# Editing a nanobody against a DUF1579 domain-containing protein

A phenylalanine on a helix is the most distinctive residue of this site on a DUF1579 domain-containing protein from Kordiimonadales. Around it lie a histidine, several acidic side chains, and strands and loops bearing leucine, alanine and glycine. The structures and outcomes described here reflect how a structure prediction model sees the interface, and none is a laboratory measurement.

Target sequence: MRTICLAPAIALFALSAPATAQSAYSCADTPGFHDFDFWLGNWSVTDRATGKHAGENRIEAIEAHCALVETWAGNGGSTGMSLNLYNPVTARWRQVWVSAGGYSIDIEGRLKDGAMVLEGSIFYYGQPAAIPFRGTWSAEADGSVRQYFQQYDAKTSTWNDWFDGRYERVKAVPQP

Starting nanobody: EVQLVESGGGLVQAGGSLRLSCVASGIRVEYAMLAWYRQPPGNERDWVATIYHSRIRYADSVKGRFTVSRDNAKNTLYLQMNSLEPEDTATYYCWDIINDIWGQGTLVTVSS

The two are predicted to dock like this:
Amino acid sequence: MRTICLAPAIALFALSAPATAQSAYSCADTPGFHDFDFWLGNWSVTDRATGKHAGENRIEAIEAHCALVETWAGNGGSTGMSLNLYNPVTARWRQVWVSAGGYSIDIEGRLKDGAMVLEGSIFYYGQPAAIPFRGTWSAEADGSVRQYFQQYDAKTSTWNDWFDGRYERVKAVPQP
Amino acid sequence: EVQLVESGGGLVQAGGSLRLSCVASGIRVEYAMLAWYRQPPGNERDWVATIYHSRIRYADSVKGRFTVSRDNAKNTLYLQMNSLEPEDTATYYCWDIINDIWGQGTLVTVSS
Repeated sequence: MRTICLAPAIALFALSAPATAQSAYSCADTPGFHDFDFWLGNWSVTDRATGKHAGENRIEAIEAHCALVETWAGNGGSTGMSLNLYNPVTARWRQVWVSAGGYSIDIEGRLKDGAMVLEGSIFYYGQPAAIPFRGTWSAEADGSVRQYFQQYDAKTSTWNDWFDGRYERVKAVPQP
Repeated sequence: EVQLVESGGGLVQAGGSLRLSCVASGIRVEYAMLAWYRQPPGNERDWVATIYHSRIRYADSVKGRFTVSRDNAKNTLYLQMNSLEPEDTATYYCWDIINDIWGQGTLVTVSS
């Protein structure tokens, strides 16, 4: 009595990109991808509420200017990273922030009057609900940046300050 | 490698006009955050104007007299200076704020 078990073969189908996508797309040559360029660089960040140094931040363009990555190192040992991307199909920016502190932020919006204005949610791990969250990055004429984050408090129906930072560029020594 | 080269400085009579140029390479002026600064003799650099995308901001001392513009095809930033005063005498610099690159400057002297 011989039982032959046929194992099902799972065929992997590689999906090819459509032939109409053969021309090179250039994020660097598309204006919307430059909306957040004022945030590029190496930064010393001061908490505006306390006047104390908060940490260091590095923002880099990646994927040939298709996105920005943030790497944060706080003075108290807090850390985090974000991915920031422009979607040219929707004309909107999105940030996803993650932290070893056990929370994430997912916010979306656009550049308005020299400020990046994003809104969405903060998620504290171990809490049952998303909390409304909003942020603004404002480019100053001297190249400094203000990052102003607020969190909604449903008990008081108010927006409370979450972080209010002043970014100052870490300067390179000028070459004569 | 980013380079900025200013030109168009010189001697001009009070009430006159002058246009400065800043030719860029290694960046696109269309997307850059660019500023004009000036350094009067024996003094620190003073902010004049900043351009980023469609927004241009001016120091109060130059509003209405100075105008910033770009020619994207020539990759050049301009500063049009009208109604010049002796107090406008300075070395004028362009600055790529994002990359922290300065040009070498161009001297403007306004005589009374």

Residues are numbered sequentially along each chain, without an antibody numbering scheme. Each variant is made from, and compared with, the parent sequence, meaning the best design up to that point.

## Phenylalanine in place of Tyr52, glutamine in place of Arg57

Both edits fall in the binder's CDR2. Tyr52 rests against target Phe38 and hydrogen-bonds to the backbone of target His34, Asp37 and Phe38. Arg57 bonds to the backbone of target Ala139 and lies along target Glu140 and Ala141.

The variant comes out ahead in the prediction and becomes the parent sequence. Phe52 gives up the hydrogen bonds but meets target Phe38 and Leu111, while Gln57 keeps only the Ala141 contact. Binder Tyr31 gains a bond to the backbone of target Ala28. A nonpolar ring may suit these hydrophobic neighbors, although the edits cannot be credited separately.

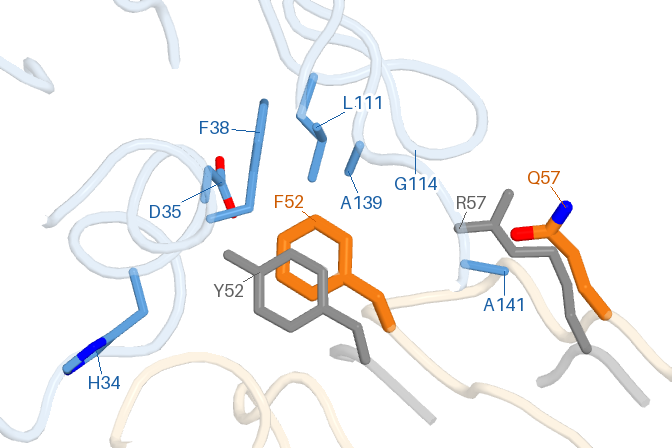
Phenylalanine in place of Tyr52 and glutamine in place of Arg57, with old side chains gray, new ones orange, and target residues, including Phe38, Leu111 and Ala141, blue. Here and below, any dashes link polar atoms that lie close in one sampled model; some don't hold up in repeat predictions, and the text doesn't count them.

## Lysine in place of Tyr31

Tyr31, in the binder's CDR1, lies against target Pro31 and His34 and bonds to the backbone of target Ala28. The predicted effect of lysine is strongly negative, and the binder can no longer be placed reliably. A flexible, charged chain is probably a poor substitute for a flat ring against these cyclic side chains.

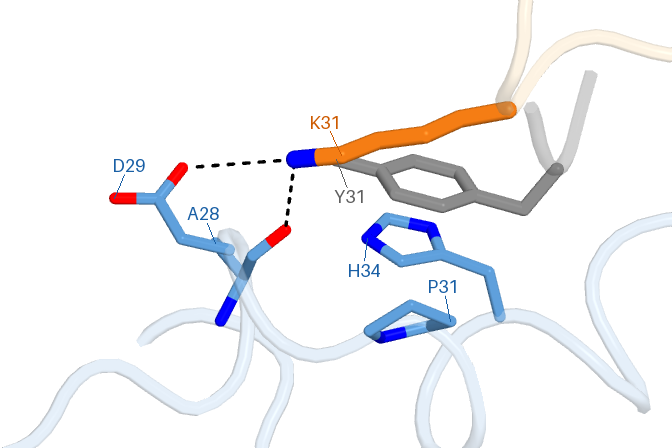
Lysine in place of Tyr31, near target Ala28, Pro31 and His34.

## Lysine in place of Glu30, tyrosine in place of Ile97

Binder Glu30 contacts target Pro31, and Ile97 in CDR3 grazes target Ala141, Asp142, Gly143 and Arg169. The variant falls far behind in the prediction, with no dependable binding geometry. Either the charge reversal or crowding by the larger ring could be responsible.

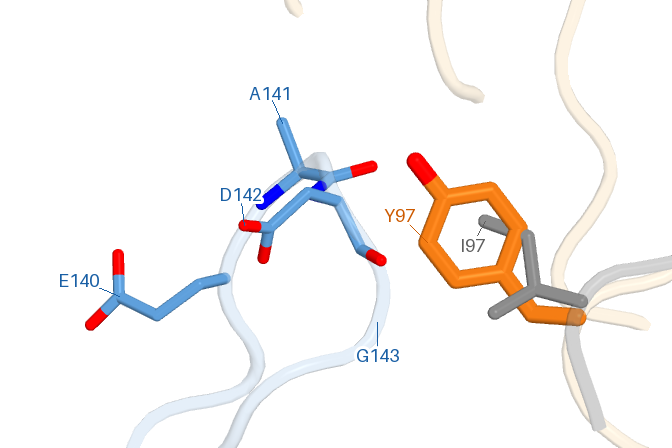
Tyrosine in place of Ile97, overlaid on the parent's pose near target Ala141, Asp142 and Gly143.

## Tyrosine in place of Arg55, leucine in place of Ile98

Binder Arg55 lies along target Asp113 and Gly114, bonding to the Asp113 backbone, while binder Ile98 rests on target Asp37 and Phe38. The pair is predicted to be strongly deleterious, leaving the complex uncertain. Tyrosine removes a positive charge beside an acidic loop and leucine moves a side-chain branch, and either might disturb the fit.

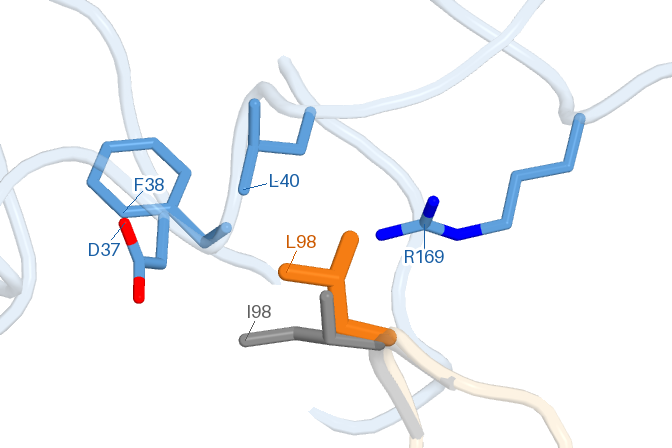
Leucine in place of Ile98, overlaid on the parent's pose near target Asp37, Phe38 and Leu40.

## Asparagine in place of Phe52 and of Asp100

Binder Phe52 touches target Phe38 and Leu111, whereas binder Asp100 has no persistent partner on the target. The predicted effect is sharply negative, and no trustworthy arrangement emerges. A small amide facing hydrophobic residues is the likelier cause, though an indirect role for Asp100 remains possible.

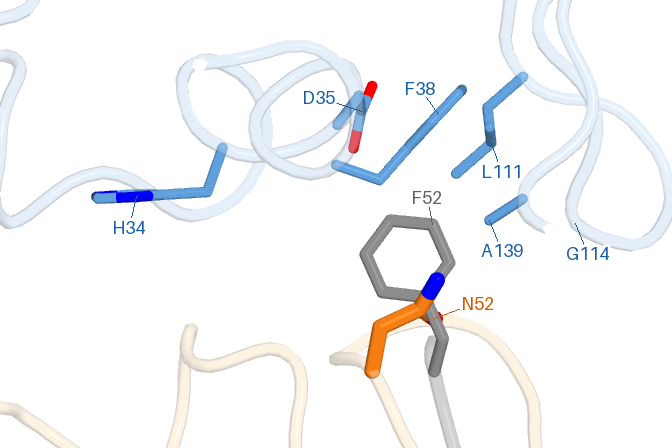
Asparagine in place of Phe52, near target Phe38, Leu111 and Ala139.

## Asparagine in place of Arg28, tryptophan in place of Thr50

Binder Arg28, initially salt-bridged to target Asp29, makes no lasting contact in the parent sequence. Thr50 in CDR2 sits against target Ala141 and bonds to its backbone. This variant comes out far behind in the prediction and has no well-defined placement. Tryptophan plausibly overfills a space suited to a small hydroxyl side chain, but its effect is not isolated.

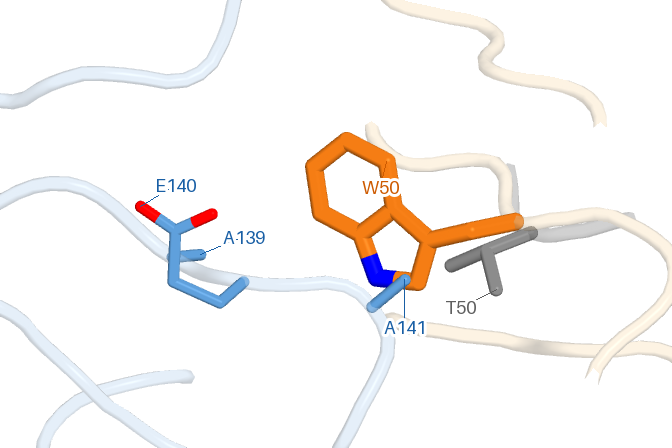
Tryptophan in place of Thr50, near target Ala139, Glu140 and Ala141.

## Glutamine in place of Met33

Met33 in the binder's CDR1 only brushes target Phe38, Ala139 and Glu140. Glutamine is predicted to be beneficial and joins the parent sequence. Gln33 hydrogen-bonds to the backbone of target Glu140. Its reach resembles methionine's, so the gain probably comes from trading loose contact for a directed bond without adding bulk.

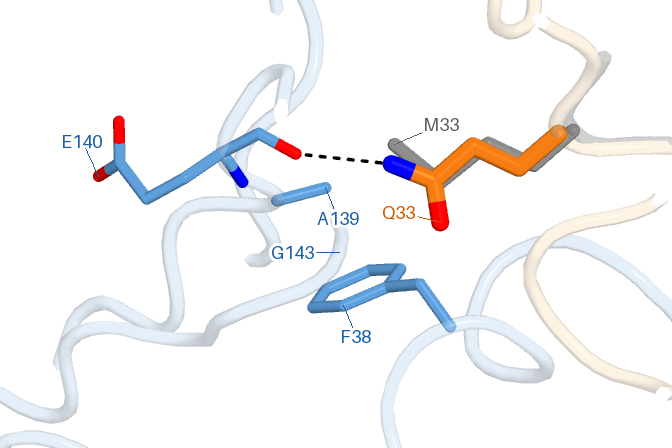
Glutamine in place of Met33, near target Phe38, Ala139 and Glu140.

## Alanine in place of Phe52, valine in place of Ile98

Binder Phe52 now nestles among target Phe38, Leu111, Gly114 and Ala139, and binder Ile98 still meets target Asp37 and Phe38. Together the edits are predicted to be strongly deleterious, and the binder's position becomes doubtful. Both shrink side chains beside target Phe38, with the loss of the ring probably leaving the larger gap.

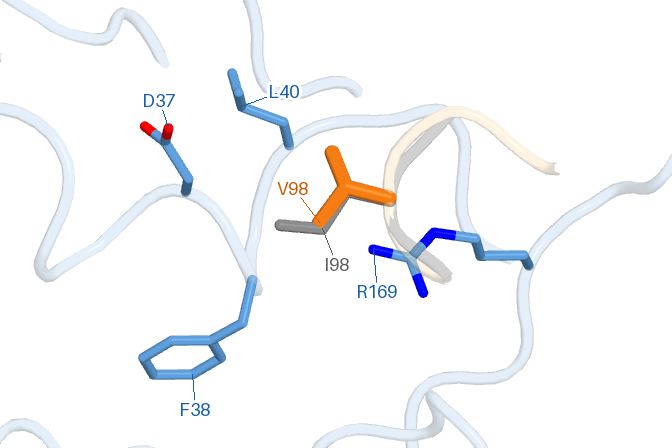
Valine in place of Ile98, overlaid on the parent's pose near target Asp37, Phe38 and Leu40.

## Phenylalanine in place of Gln33, threonine in place of Arg55

Binder Gln33 supplies the bond to the backbone of target Glu140, and binder Arg55 leans on target Gly114. The prediction puts this variant far behind, without a credible complex. Phenylalanine cannot form that bond and threonine lacks arginine's reach and charge, so either loss could explain the result.

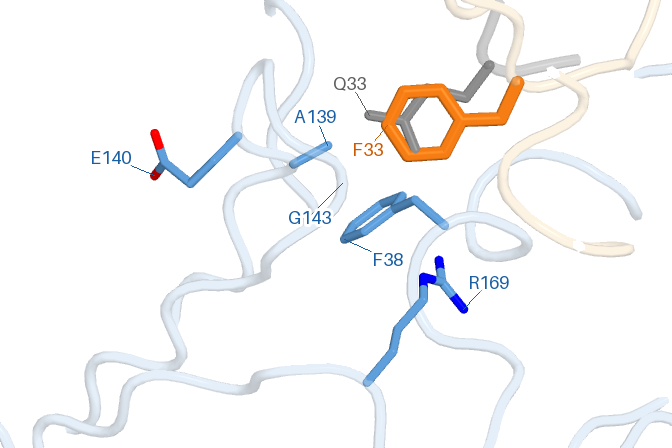
Phenylalanine in place of Gln33, near target Phe38, Ala139 and Glu140.

## Serine in place of His53

His53 in the binder's CDR2 lies against target Leu111. Serine alone has a large negative predicted effect, leaving the docking unresolved. It is probably too short to cover the leucine as the imidazole ring does.

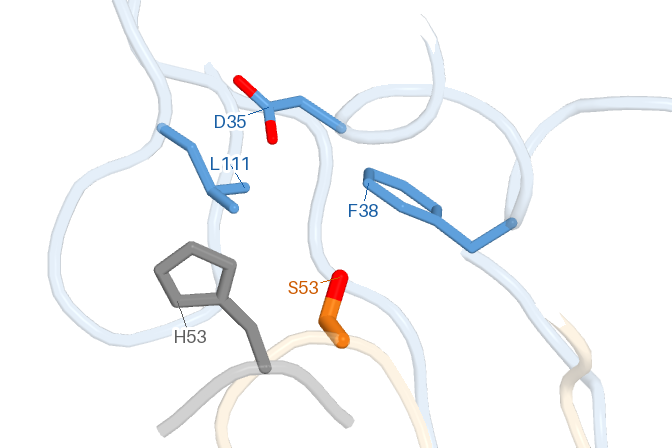
Serine in place of His53, near target Asp35, Phe38 and Leu111.

## Glycine in place of Arg55

Binder Arg55 contacts target Gly114, next to the acidic Asp113. Glycine is predicted to be strongly deleterious, and the binder finds no convincing position. Removing the side chain sacrifices both contact and charge, and glycine may also loosen CDR2.

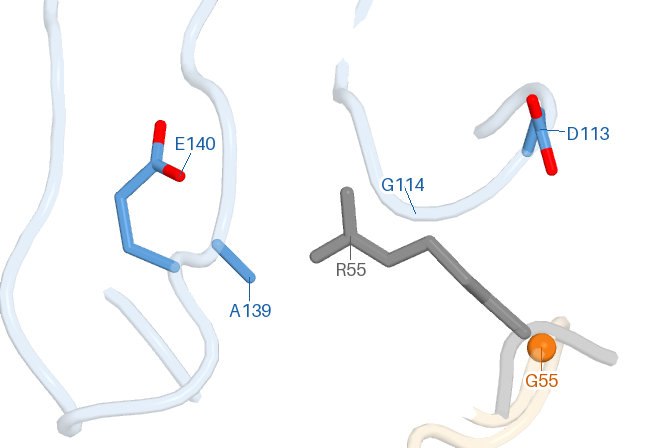
Glycine in place of Arg55, overlaid on the parent's pose near target Asp113 and Gly114.

## Lysine in place of Arg55, valine in place of Ile98

In the parent sequence, Arg55 rests on target Gly114, and Ile98 on target Asp37 and Phe38. The predicted effect is positive, and both edits are carried forward. Lys55 retains the Gly114 contact, while Val98 meets target Leu40 instead.

Unlike tyrosine, threonine and glycine, lysine preserves a long, positively charged chain, and valine finds a nonpolar partner. Which edit provides the gain is unknown. Valine's acceptability here suggests that alanine at binder position 52 was the main liability in their earlier pairing.

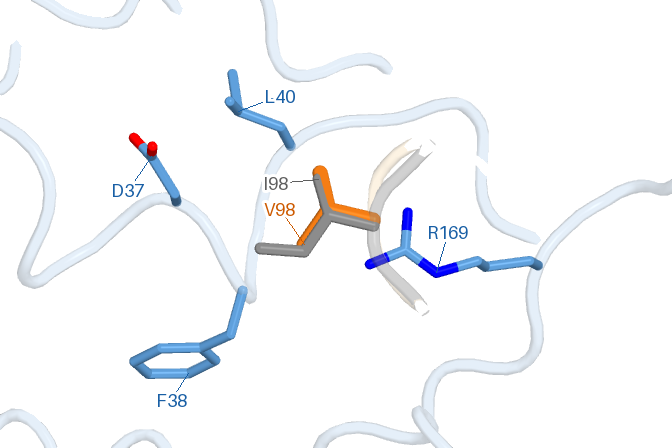
Valine in place of Ile98, near target Asp37, Phe38 and Leu40.

## Tyrosine in place of Phe52

This edit restores the binder's original residue where Phe52 contacts target Phe38, Leu111, Gly114 and Ala139. It comes out behind in the prediction. Tyr52 bonds to the backbone of target His34 and Asp35 and keeps Phe38 and Ala139, but loses Leu111 and Gly114. Binder Val98 also parts from target Leu40. Satisfying the hydroxyl seems to shift the ring, at a cost in nonpolar contact that the hydrogen bonds do not repay.

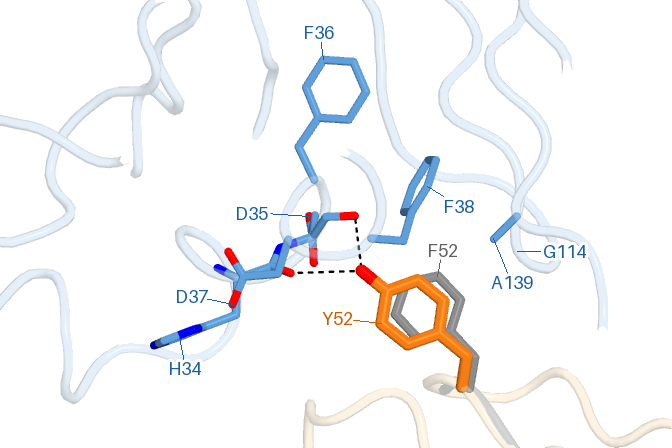
Tyrosine in place of Phe52, near target His34, Asp35, Phe38 and Ala139.

## Aspartate in place of Glu30, lysine in place of Ile97

Binder Glu30 skims target Pro31, and binder Ile97 makes only glancing contact with target Ala141, Gly143 and Arg169. The pair is predicted to be strongly deleterious, with no reliable placement. Lysine might be repelled by target Arg169, but such light contacts do not readily explain so large a loss.

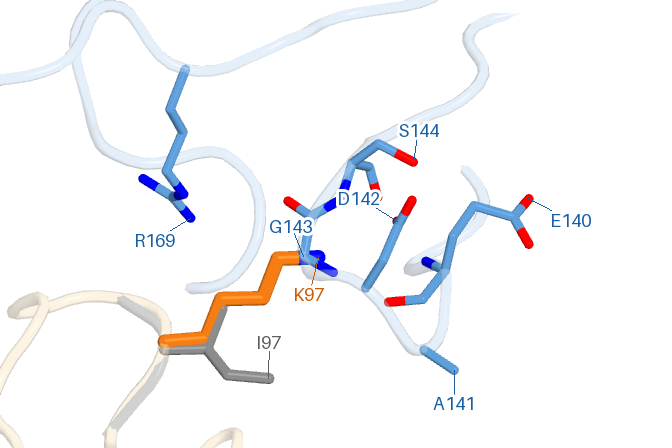
Lysine in place of Ile97, overlaid on the parent's pose near target Ala141, Gly143 and Arg169.

## Arginine in place of Gln33

Binder Gln33 bonds to the backbone of target Glu140. With arginine the predicted effect is strongly negative, and the orientation of the binder is uncertain. A nearby glutamate might seem to invite a positive charge, but the existing bond is to its main chain. Arginine, like phenylalanine, is probably too bulky for a space that accepts methionine and glutamine.

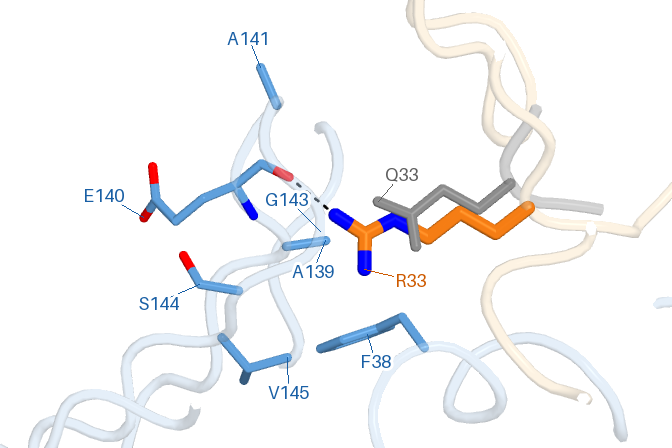
Arginine in place of Gln33, near target Phe38, Ala139 and Glu140.

## Isoleucine in place of Phe52, aspartate in place of Ile97

Binder Phe52 occupies the patch formed by target Phe38, Leu111, Gly114 and Ala139, while binder Ile97 sits loosely by target Ala141, Gly143 and Arg169. The variant lands far behind in the prediction, lacking a settled arrangement. Isoleucine may not fill the patch as a flat ring does, and aspartate brings charge near target Asp142. Their effects cannot be separated.

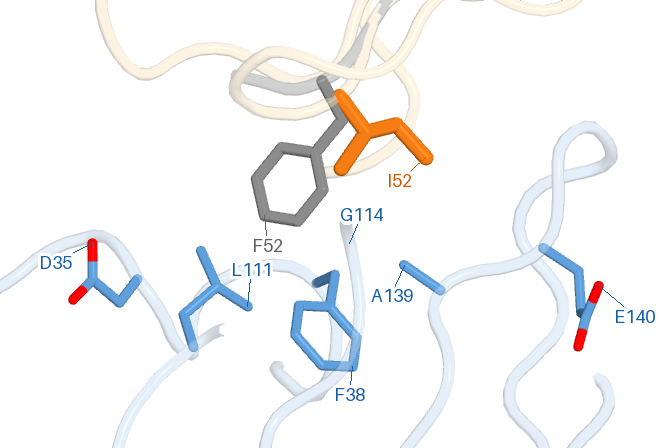
Isoleucine in place of Phe52, overlaid on the parent's pose near target Phe38, Leu111, Gly114 and Ala139.

## Tyrosine in place of Glu30, aspartate in place of Tyr31

Binder Glu30 lightly touches target Pro31, and binder Tyr31 covers target Pro31 and His34. The predicted effect is negative, so the parent sequence stands. Tyr30 finds no consistent partner, and Asp31 keeps only His34, although binder Val98 gains contact with target Asp37. A ring at binder position 30 apparently does not replace one at position 31.

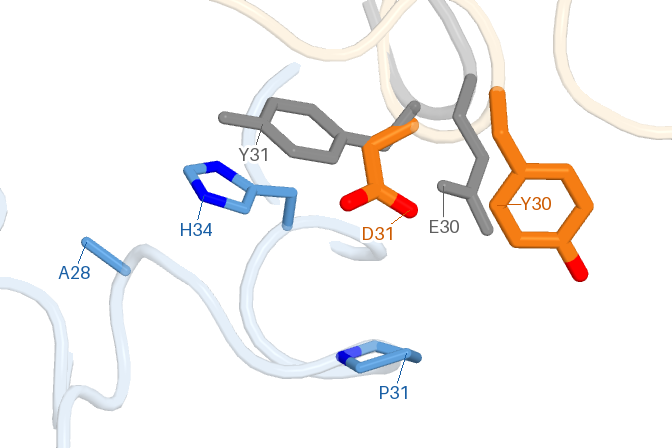
Tyrosine in place of Glu30 and aspartate in place of Tyr31, near target Ala28, Pro31 and His34.

## The resulting design

The best design carries glutamine in place of Met33, phenylalanine in place of Tyr52, lysine in place of Arg55, glutamine in place of Arg57 and valine in place of Ile98. It comes out far ahead of the starting nanobody in the prediction, and its interface is modelled with confidence.

Final sequence: EVQLVESGGGLVQAGGSLRLSCVASGIRVEYAQLAWYRQPPGNERDWVATIFHSKIQYADSVKGRFTVSRDNAKNTLYLQMNSLEPEDTATYYCWDIVNDIWGQGTLVTVSS

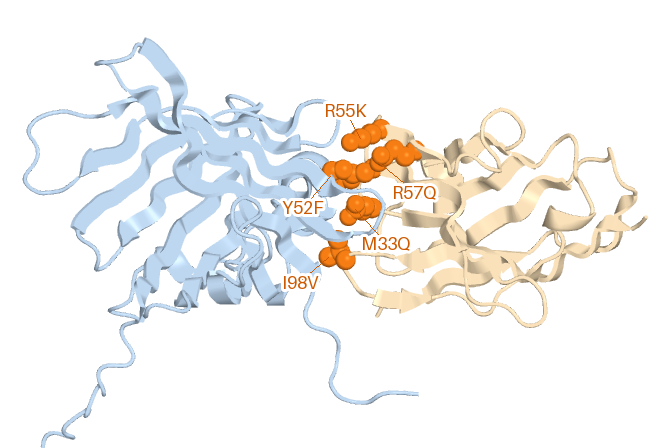
The whole final complex, with the target pale blue, the binder pale orange and side chains that differ from the start as orange spheres.

## What the target wants from a binder

The predictions favor phenylalanine at binder position 52, set among target Phe38, Leu111, Gly114 and Ala139. They also favor rings at binder positions 31 and 53, with tyrosine over target Pro31 and His34 and histidine against target Leu111.

Polar contacts in the final model address the target's backbone, with binder Gln33 bonding to Glu140 and binder Thr50 to Ala141. Binder Trp47, a framework residue left unedited, and Gln57 also lie against that alanine. Binder position 55 appears to need a long basic side chain beside target Gly114, and valine at position 98 suits target Leu40, though it was only tested alongside other edits.

The predictions argue against bulk at binder position 33, a hydroxyl on the ring at 52, and removal of the side chain at 55 or the rings at 31 and 53. Paired edits suggest, less firmly, avoiding nonaromatic residues at binder position 52, tryptophan at 50, and charged or aromatic residues at 97. Extra hydrogen bonds are not expected to help when they cost the close nonpolar fit around target Phe38 and Leu111.